Biochemist: The target is small ribosomal subunit protein bS6 from a Chloroflexota bacterium.

Target sequence: MAQGETEYEIMVVLHPDIVGEQVDERMAHLRGTLTQHGNDVTEVIDWGRRRLAYPIKQSYEGHYLIAHYDGGADARRDELEQSLLIDEQVLRHLIVRRDH

Starting nanobody, numbered sequentially along the chain: QVQLQESGGGLVQAGGSLRVSCAASGRTIGLSTVAWFRQAPGKEREFLAAMRPFEDTNYGDSVRGRFTISRDYAKNSVDLQLDGLRPEDTAVYYCAARRSPDLSVSESDYDYWGQGTQVTVSS

Modelled complex:
């Protein structure tokens, strides 16, 4: 991980019906999805339920997950984003590159 | 560990425009709420505008329609376009960031602050 060329953060906002052990399953799923697309996951963080600025898919809240990861030479960001876009439980996602 | 620095302030005539910029270093502010405040002499800091993740914006009533907040991910900056400036807009303009994506209009909820940039509007 320290040798990864580029560090990223991703925020994934899940449907608020995801609760309890389902959150743990979604955290593991996010780690798996990132890894499947060539990333080295350093941390997945549960930020909890938070109010949305406007409703998405009729939801006024979302469950926020954050992951820190390194994108290697094999990382496939477009495929990662497509996987998130088609996931019915994901309301929104945002990937940002970390500064040094 | 985020360091913020404002730039773009200066002297401008009433009716004019300026663009102030908040550059971040040390850590990206892309997953944070970033806001602009201002403080005129002898007054409390006043909330102007905020940029939340996913380009969600919010404006204070006194500046709605005149100021526009935007984000530049390439420069890791949040900018505020100041249009239709009046002498009453004279103040030090500060940018601030939270570790959270939540909106707040209260200065006490912001974790990181820049040093400020002076905007002076002449009549």
């Amino acid at each position: 991980m320290a040798q990864g060329e580029t560090e990223y953060e991703i925020m994934v906002v899940l449907h608020p019906d995801i609760v309890g052990e389902q959150v743990d399953e979604r955290m593991a799923h996010l780690r798996g999805t990132l890894t499947q697309h060539g990333n080295d996951v350093t941390e997945v963080i549960d930020w909890g339920r938070r109010r949305l600025a406007y409703p998405i898919k009729q939801s006024y809240e979302g469950h926020y997950l954050i992951a820190h990861y390194d994108g290697g030479a094999d990382a496939r960001r477009d495929e990662l984003e497509q996987s998130l876009l088609i996931d019915e439980q994901v309301l929104r996602h945002l990937i940002v590159r970390r500064d040094h | 560990q985020v360091q913020l620095q404002e730039s773009g302030g200066g002297l401008v005539q009433a009716g004019g425009s300026l663009r102030v910029s908040c550059a971040a270093s040390g850590r990206t502010i892309g997953l944070s709420t970033v806001a602009w405040f201002r403080q005129a002499p002898g007054k409390e800091r006043e909330f102007l505008a905020a940029m939340r993740p996913f380009e969600d914006t919010n404006y204070g009533d006194s500046v709605r329609g005149r100021f526009t907040i935007s984000r530049d991910y390439a420069k890791n900056s949040v900018d505020l376009q100041l249009d239709g400036l009046r002498p009453e807009d004279t103040a030090v303009y500060y940018c601030a960031a939270r570790r959270s994506p939540d909106l707040s209009v209260s200065e006490s909820d912001y974790d990181y602050w820049g040093q400020g940039t002076q905007v002076t509007v002449s009549s």

Structural biologist: Every structure here is modelled, and every statement about binding is a prediction from those models, not a measurement.

Biochemist: What does P101R do in the first round?

Structural biologist: It is predicted to destabilize the complex. Neither this CDR3 variant nor the starting nanobody adopts a reliable pose, so contacts cannot explain why. The starting design stays.

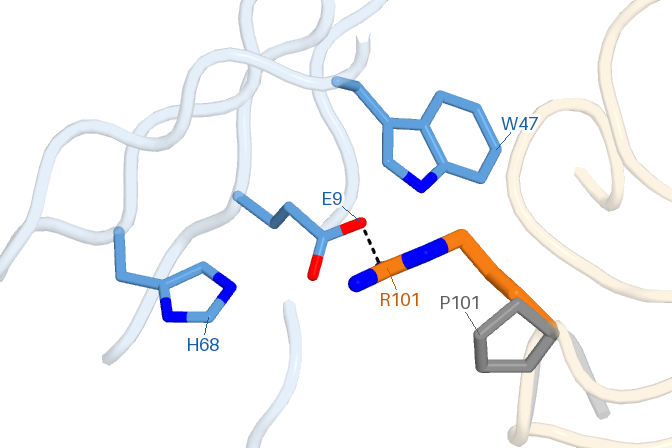
P101R near target Glu9, Trp47 and His68, with the old binder superposed on the new pose, the old side chain gray, the new orange and target residues blue. Only one of the repeated predictions is pictured each time, with dashes for its possible hydrogen bonds; only those that persist from model to model count as bonds in the text.

Biochemist: What about T28S+D56E?

Structural biologist: The pair is predicted to stabilize the complex greatly and becomes the best design so far. A credible pose emerges. In CDR1, binder Ser28 rests against target Arg98, their backbones hydrogen-bonded. In CDR2, binder Glu56 meets target Ala53 and Tyr54 and forms a salt bridge with Arg92. Its extra length may help, but neither mutation can be credited alone.

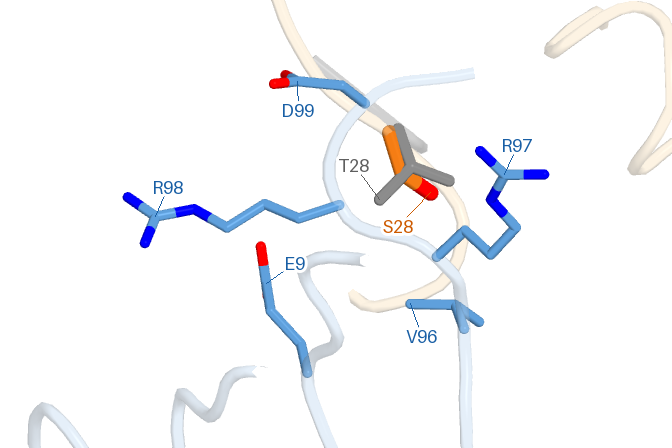
T28S beside target Val96, Arg97 and Arg98.

Biochemist: Building on that, R99F+S100V+P101I?

Structural biologist: These CDR3 mutations are predicted to destabilize the complex and are dropped. Binder Phe99 and Val100 only graze target Trp47, much like their predecessors, while Ile101 inherits proline's contacts with target Met11, Trp47, Arg50 and Tyr64. Losing proline's rigidity might matter, but the contacts show no clear cause.

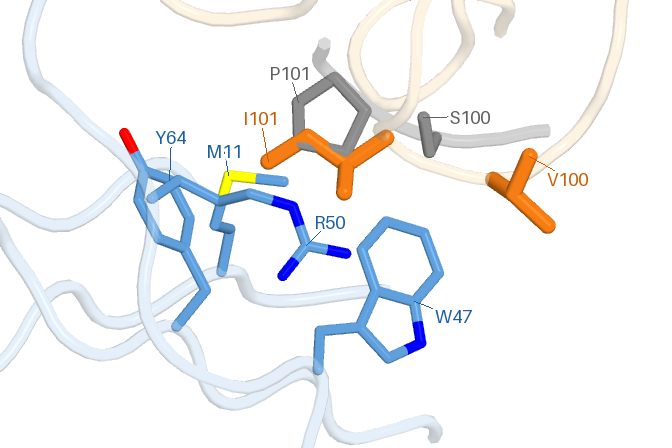
P101I and S100V with target Met11, Trp47, Arg50 and Tyr64.

Biochemist: And S28T+R99Y+D102S?

Structural biologist: Predicted stability is essentially unchanged, so none is kept. Binder Tyr99 gains hydrogen bonds to target Glu9 and His68, but Thr28 lacks the backbone bond to target Arg98. The binder's salt bridge to target Arg50 gives way to hydrogen bonds from Ser100 and Ser102. Gains and losses may cancel.

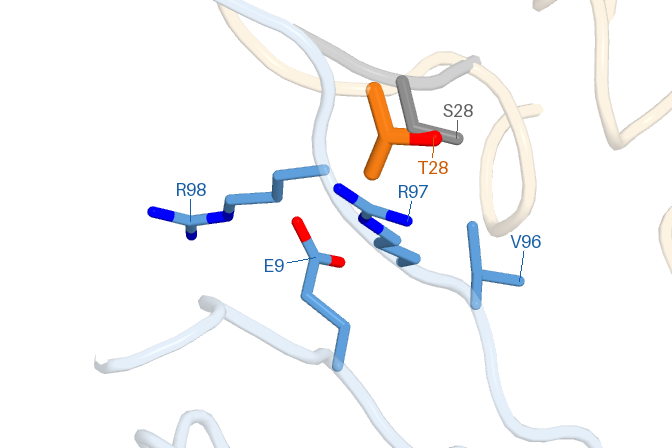
S28T near target Val96, Arg97 and Arg98.

Biochemist: How does N58D+R99Y+S106D fare?

Structural biologist: A large stabilization of the complex is predicted, making this the best design so far. Where binder Arg99 merely brushed target Trp47, Tyr99 lies against Trp47 and Glu9 and hydrogen-bonds to Glu9 and His68, although binder Pro101 leaves target Met11. Positions 58 and 106 have no lasting contact before or after. Tyrosine is the likeliest contributor, though this round doesn't isolate it.

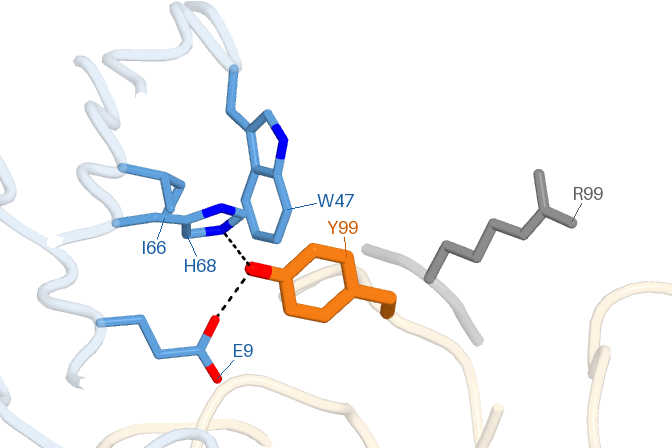
R99Y among target Glu9, Trp47, Ile66 and His68.

Biochemist: What happens with R27Q+L31R+Y99H?

Structural biologist: They are predicted to destabilize the complex severely and are discarded. No dependable pose remains. Binder Leu31 had nestled against target Glu9, Met11, Leu94 and Val96, a mostly greasy patch that probably suits arginine poorly. Tyr99 goes too, along with Arg27 near target Arg98, so the blame cannot be assigned.

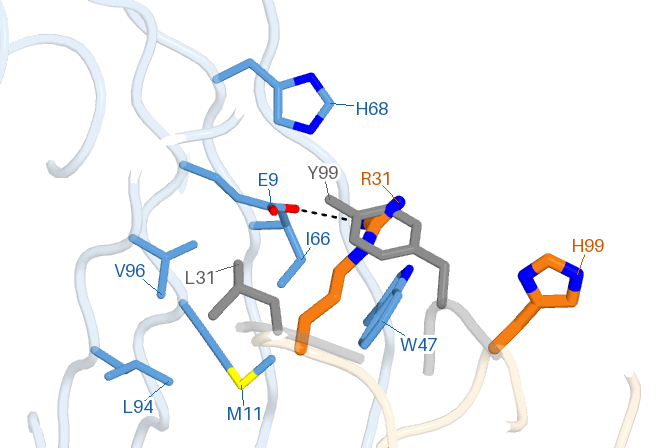
L31R and Y99H with target Glu9, Met11, Trp47, His68, Leu94 and Val96.

Biochemist: And D102S by itself?

Structural biologist: The complex is predicted to be about as stable as before, and binder Asp102 stays. Serine replaces its salt bridge and packing against target Arg50 with a hydrogen bond, so a neutral polar partner seems sufficient there.

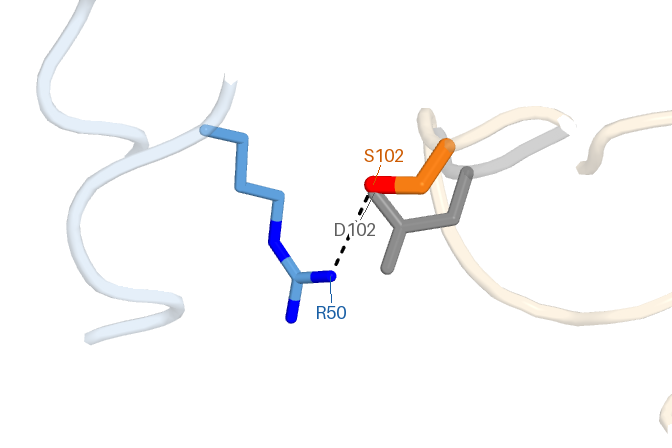
D102S beside target Arg50.

Biochemist: What comes of R27K+E56W?

Structural biologist: No real change in stability is predicted, and neither is adopted. Binder Lys27, like arginine, puts positive charge near target Arg98. Binder Trp56 gives up the salt bridge to target Arg92 but spreads over Leu52, Ala53 and Tyr54, hydrogen-bonding to the last. Broader packing may compensate for the lost charge pair.

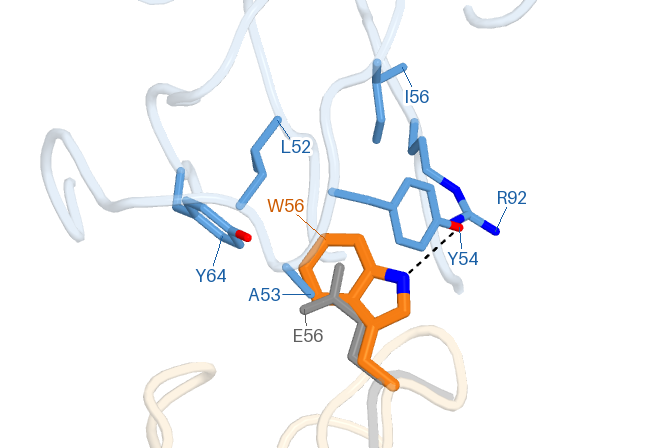
E56W with target Leu52, Ala53, Tyr54 and Arg92.

Biochemist: What does F54W do?

Structural biologist: This CDR2 mutation is predicted to destabilize the complex, so binder Phe54 remains. Both rings contact target Met11, Arg92, His93 and Leu94, but tryptophan loses Val13. The bulkier ring probably cannot seat itself as well.

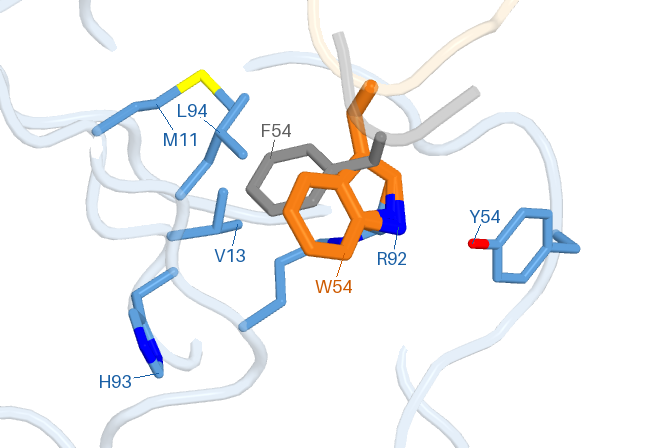
F54W among target Met11, Val13, Arg92, His93 and Leu94.

Biochemist: And the reversal Y99R?

Structural biologist: Destabilization of the complex is predicted, so binder Tyr99 is retained. Arginine forms a salt bridge with target Glu9 and still touches Trp47, but loses the His68 hydrogen bond and the packing on Glu9. This single mutation suggests that a ring tipped with a hydroxyl serves better here than complementary charge.

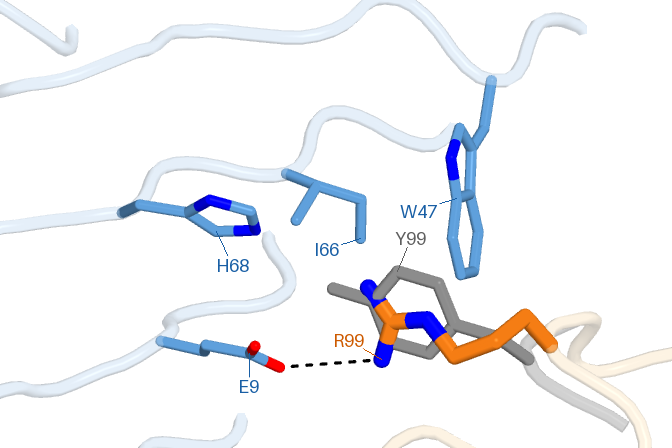
Y99R near target Glu9, Trp47, Ile66 and His68.

Biochemist: How about G26S+R52K?

Structural biologist: Predicted stability holds roughly level, and the pair is set aside. Binder Ser26 loses glycine's backbone bond to target His100, and Lys52 loses arginine's faint contacts with target Arg51, Ala53 and Tyr64. Meanwhile binder Ser28 gains a hydrogen bond to the backbone of target Arg97, perhaps making up the difference.

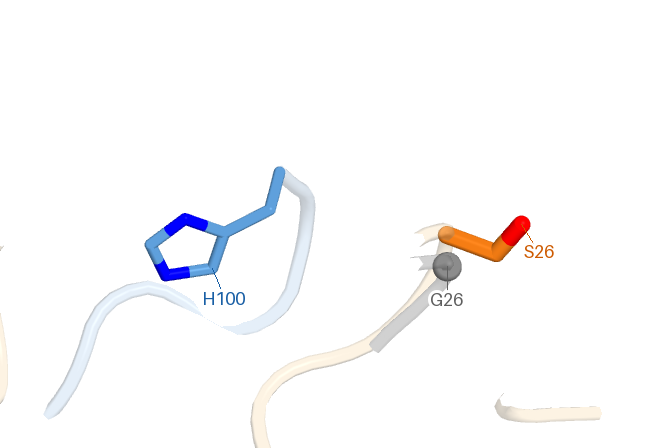
G26S beside target His100.

Biochemist: What is the result of E56K?

Structural biologist: It is predicted to destabilize the complex sharply and is not kept. Binder Glu56 paired with target Arg92 and touched Ala53, whereas lysine holds no steady contact. Arg92 probably repels it, and unlike tryptophan it supplies no replacement packing.

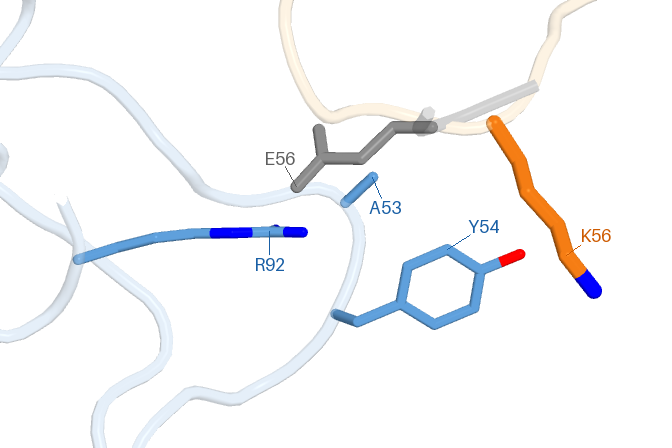
E56K with target Ala53, Tyr54 and Arg92.

Biochemist: And L31N+R52H+P53Y?

Structural biologist: Strong destabilization of the complex is predicted, so all are dropped. The pose becomes uncertain. Binder Leu31 and Pro53 both leaned on target Met11, while Arg52 made only light contact. Polar asparagine and bulky tyrosine may each disturb that hydrophobic fit, but their effects cannot be separated.

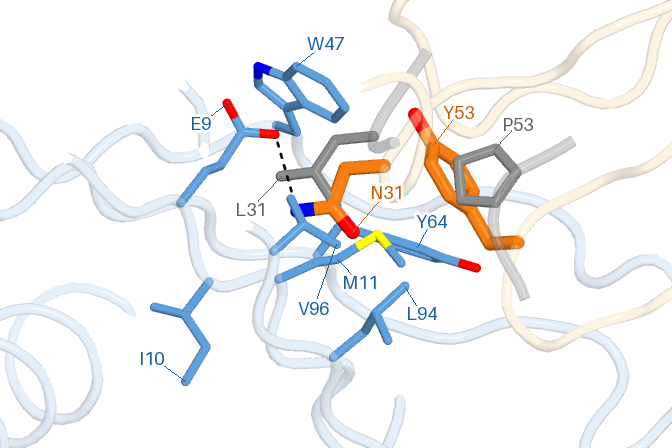
L31N and P53Y near target Glu9, Met11, Leu94 and Val96.

Biochemist: What about R52Q+Y99R?

Structural biologist: Together they are predicted to destabilize the complex greatly, and the best design so far stands. Binder Arg99 offers only a salt bridge to target Glu9, and Gln52 has no stable contact. New contacts from binder Ser28 to target Arg97 and Leu31 to target Ile66 don't compensate. The drop exceeds that of Y99R alone, suggesting that binder Arg52 matters more than its slight contacts imply.

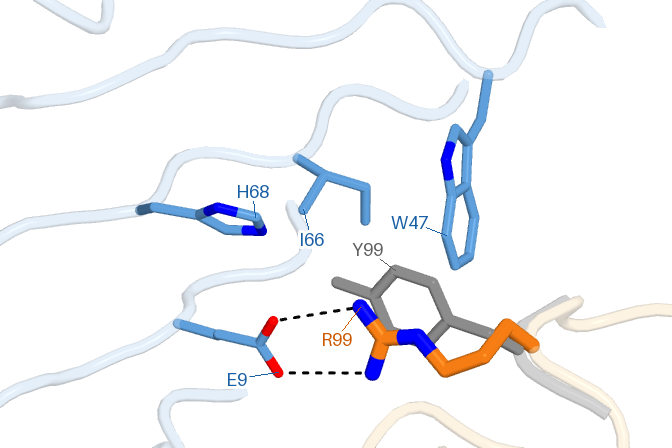
Y99R with target Glu9, Trp47, Ile66 and His68.

Biochemist: How does G30A+L31S+D102P turn out?

Structural biologist: This set is predicted to destabilize the complex heavily and is discarded. Again no trustworthy pose forms. Binder Gly30 had skimmed target Leu94 and Val96, Leu31 covered them, and Asp102 paired with target Arg50. Small, polar serine probably cannot replace leucine, though alanine or proline could also distort its loop.

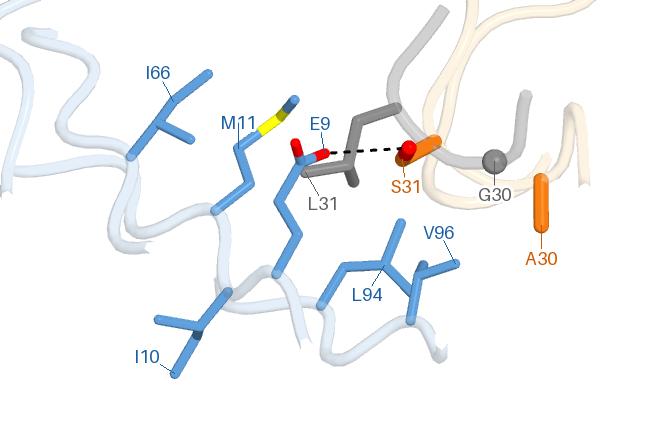
L31S and G30A near target Met11, Ile66, Leu94 and Val96.

Biochemist: And E55G?

Structural biologist: It is predicted to stabilize the complex and is carried forward. Neither residue at this CDR2 position makes steady target contact. Elsewhere, binder Ser28 bonds to the backbone of target Arg97, Leu31 reaches target Ile66, and Arg52 settles against target Ala53. Glycine may let the loop relax, but the first two contacts also appeared in a poorer variant, so the cause is uncertain.

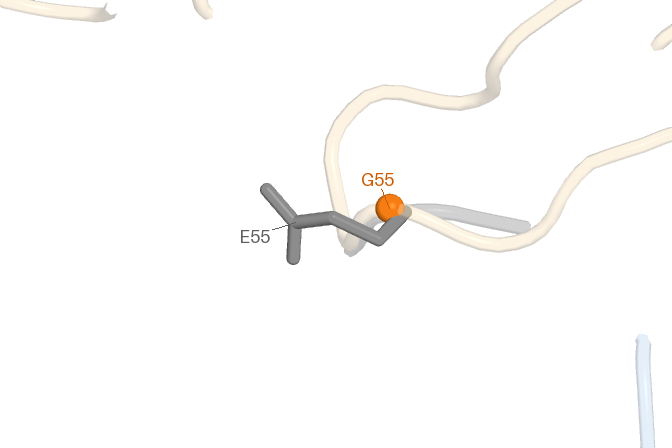
E55G, with no target residue close enough to be drawn.

Biochemist: Which design is best overall?

Structural biologist: The one carrying T28S+E55G+D56E+N58D+R99Y+S106D. It has a confidently modelled interface and is predicted to form a far more stable complex than the starting nanobody.

Its sequence: QVQLQESGGGLVQAGGSLRVSCAASGRSIGLSTVAWFRQAPGKEREFLAAMRPFGETDYGDSVRGRFTISRDYAKNSVDLQLDGLRPEDTAVYYCAARYSPDLSVDESDYDYWGQGTQVTVSS

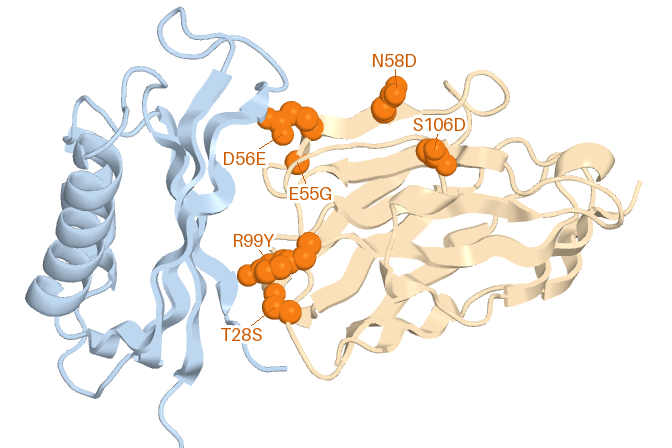
The whole final complex, with the target pale blue, the binder pale orange and side chains that differ from the start as orange spheres.

Biochemist: So what does this target want from a binder?

Structural biologist: The predictions favor hydrophobic cover for the target's strands around Met11, Val13, Leu94 and Val96, supplied by binder Leu31, Pro53 and Phe54, with framework Tyr73 alongside. They favor tyrosine at binder position 99, against target Glu9, Trp47 and His68, and retaining Pro101 by target Trp47 and Tyr64.

Around that center, binder Ser28 bonds to the backbone of target Arg97 and Arg98, and Glu56 and Asp102 pair with target Arg92 and Arg50. Those charges appear replaceable when other contacts compensate, as with Trp56 or Ser102. Glycine is favored at binder position 55, and probably a basic residue at 52.

In the binder, the predictions argue against lysine at 56, arginine at 99 and tryptophan at 54. Polar or charged replacements for Leu31 also look risky, though each came with other mutations.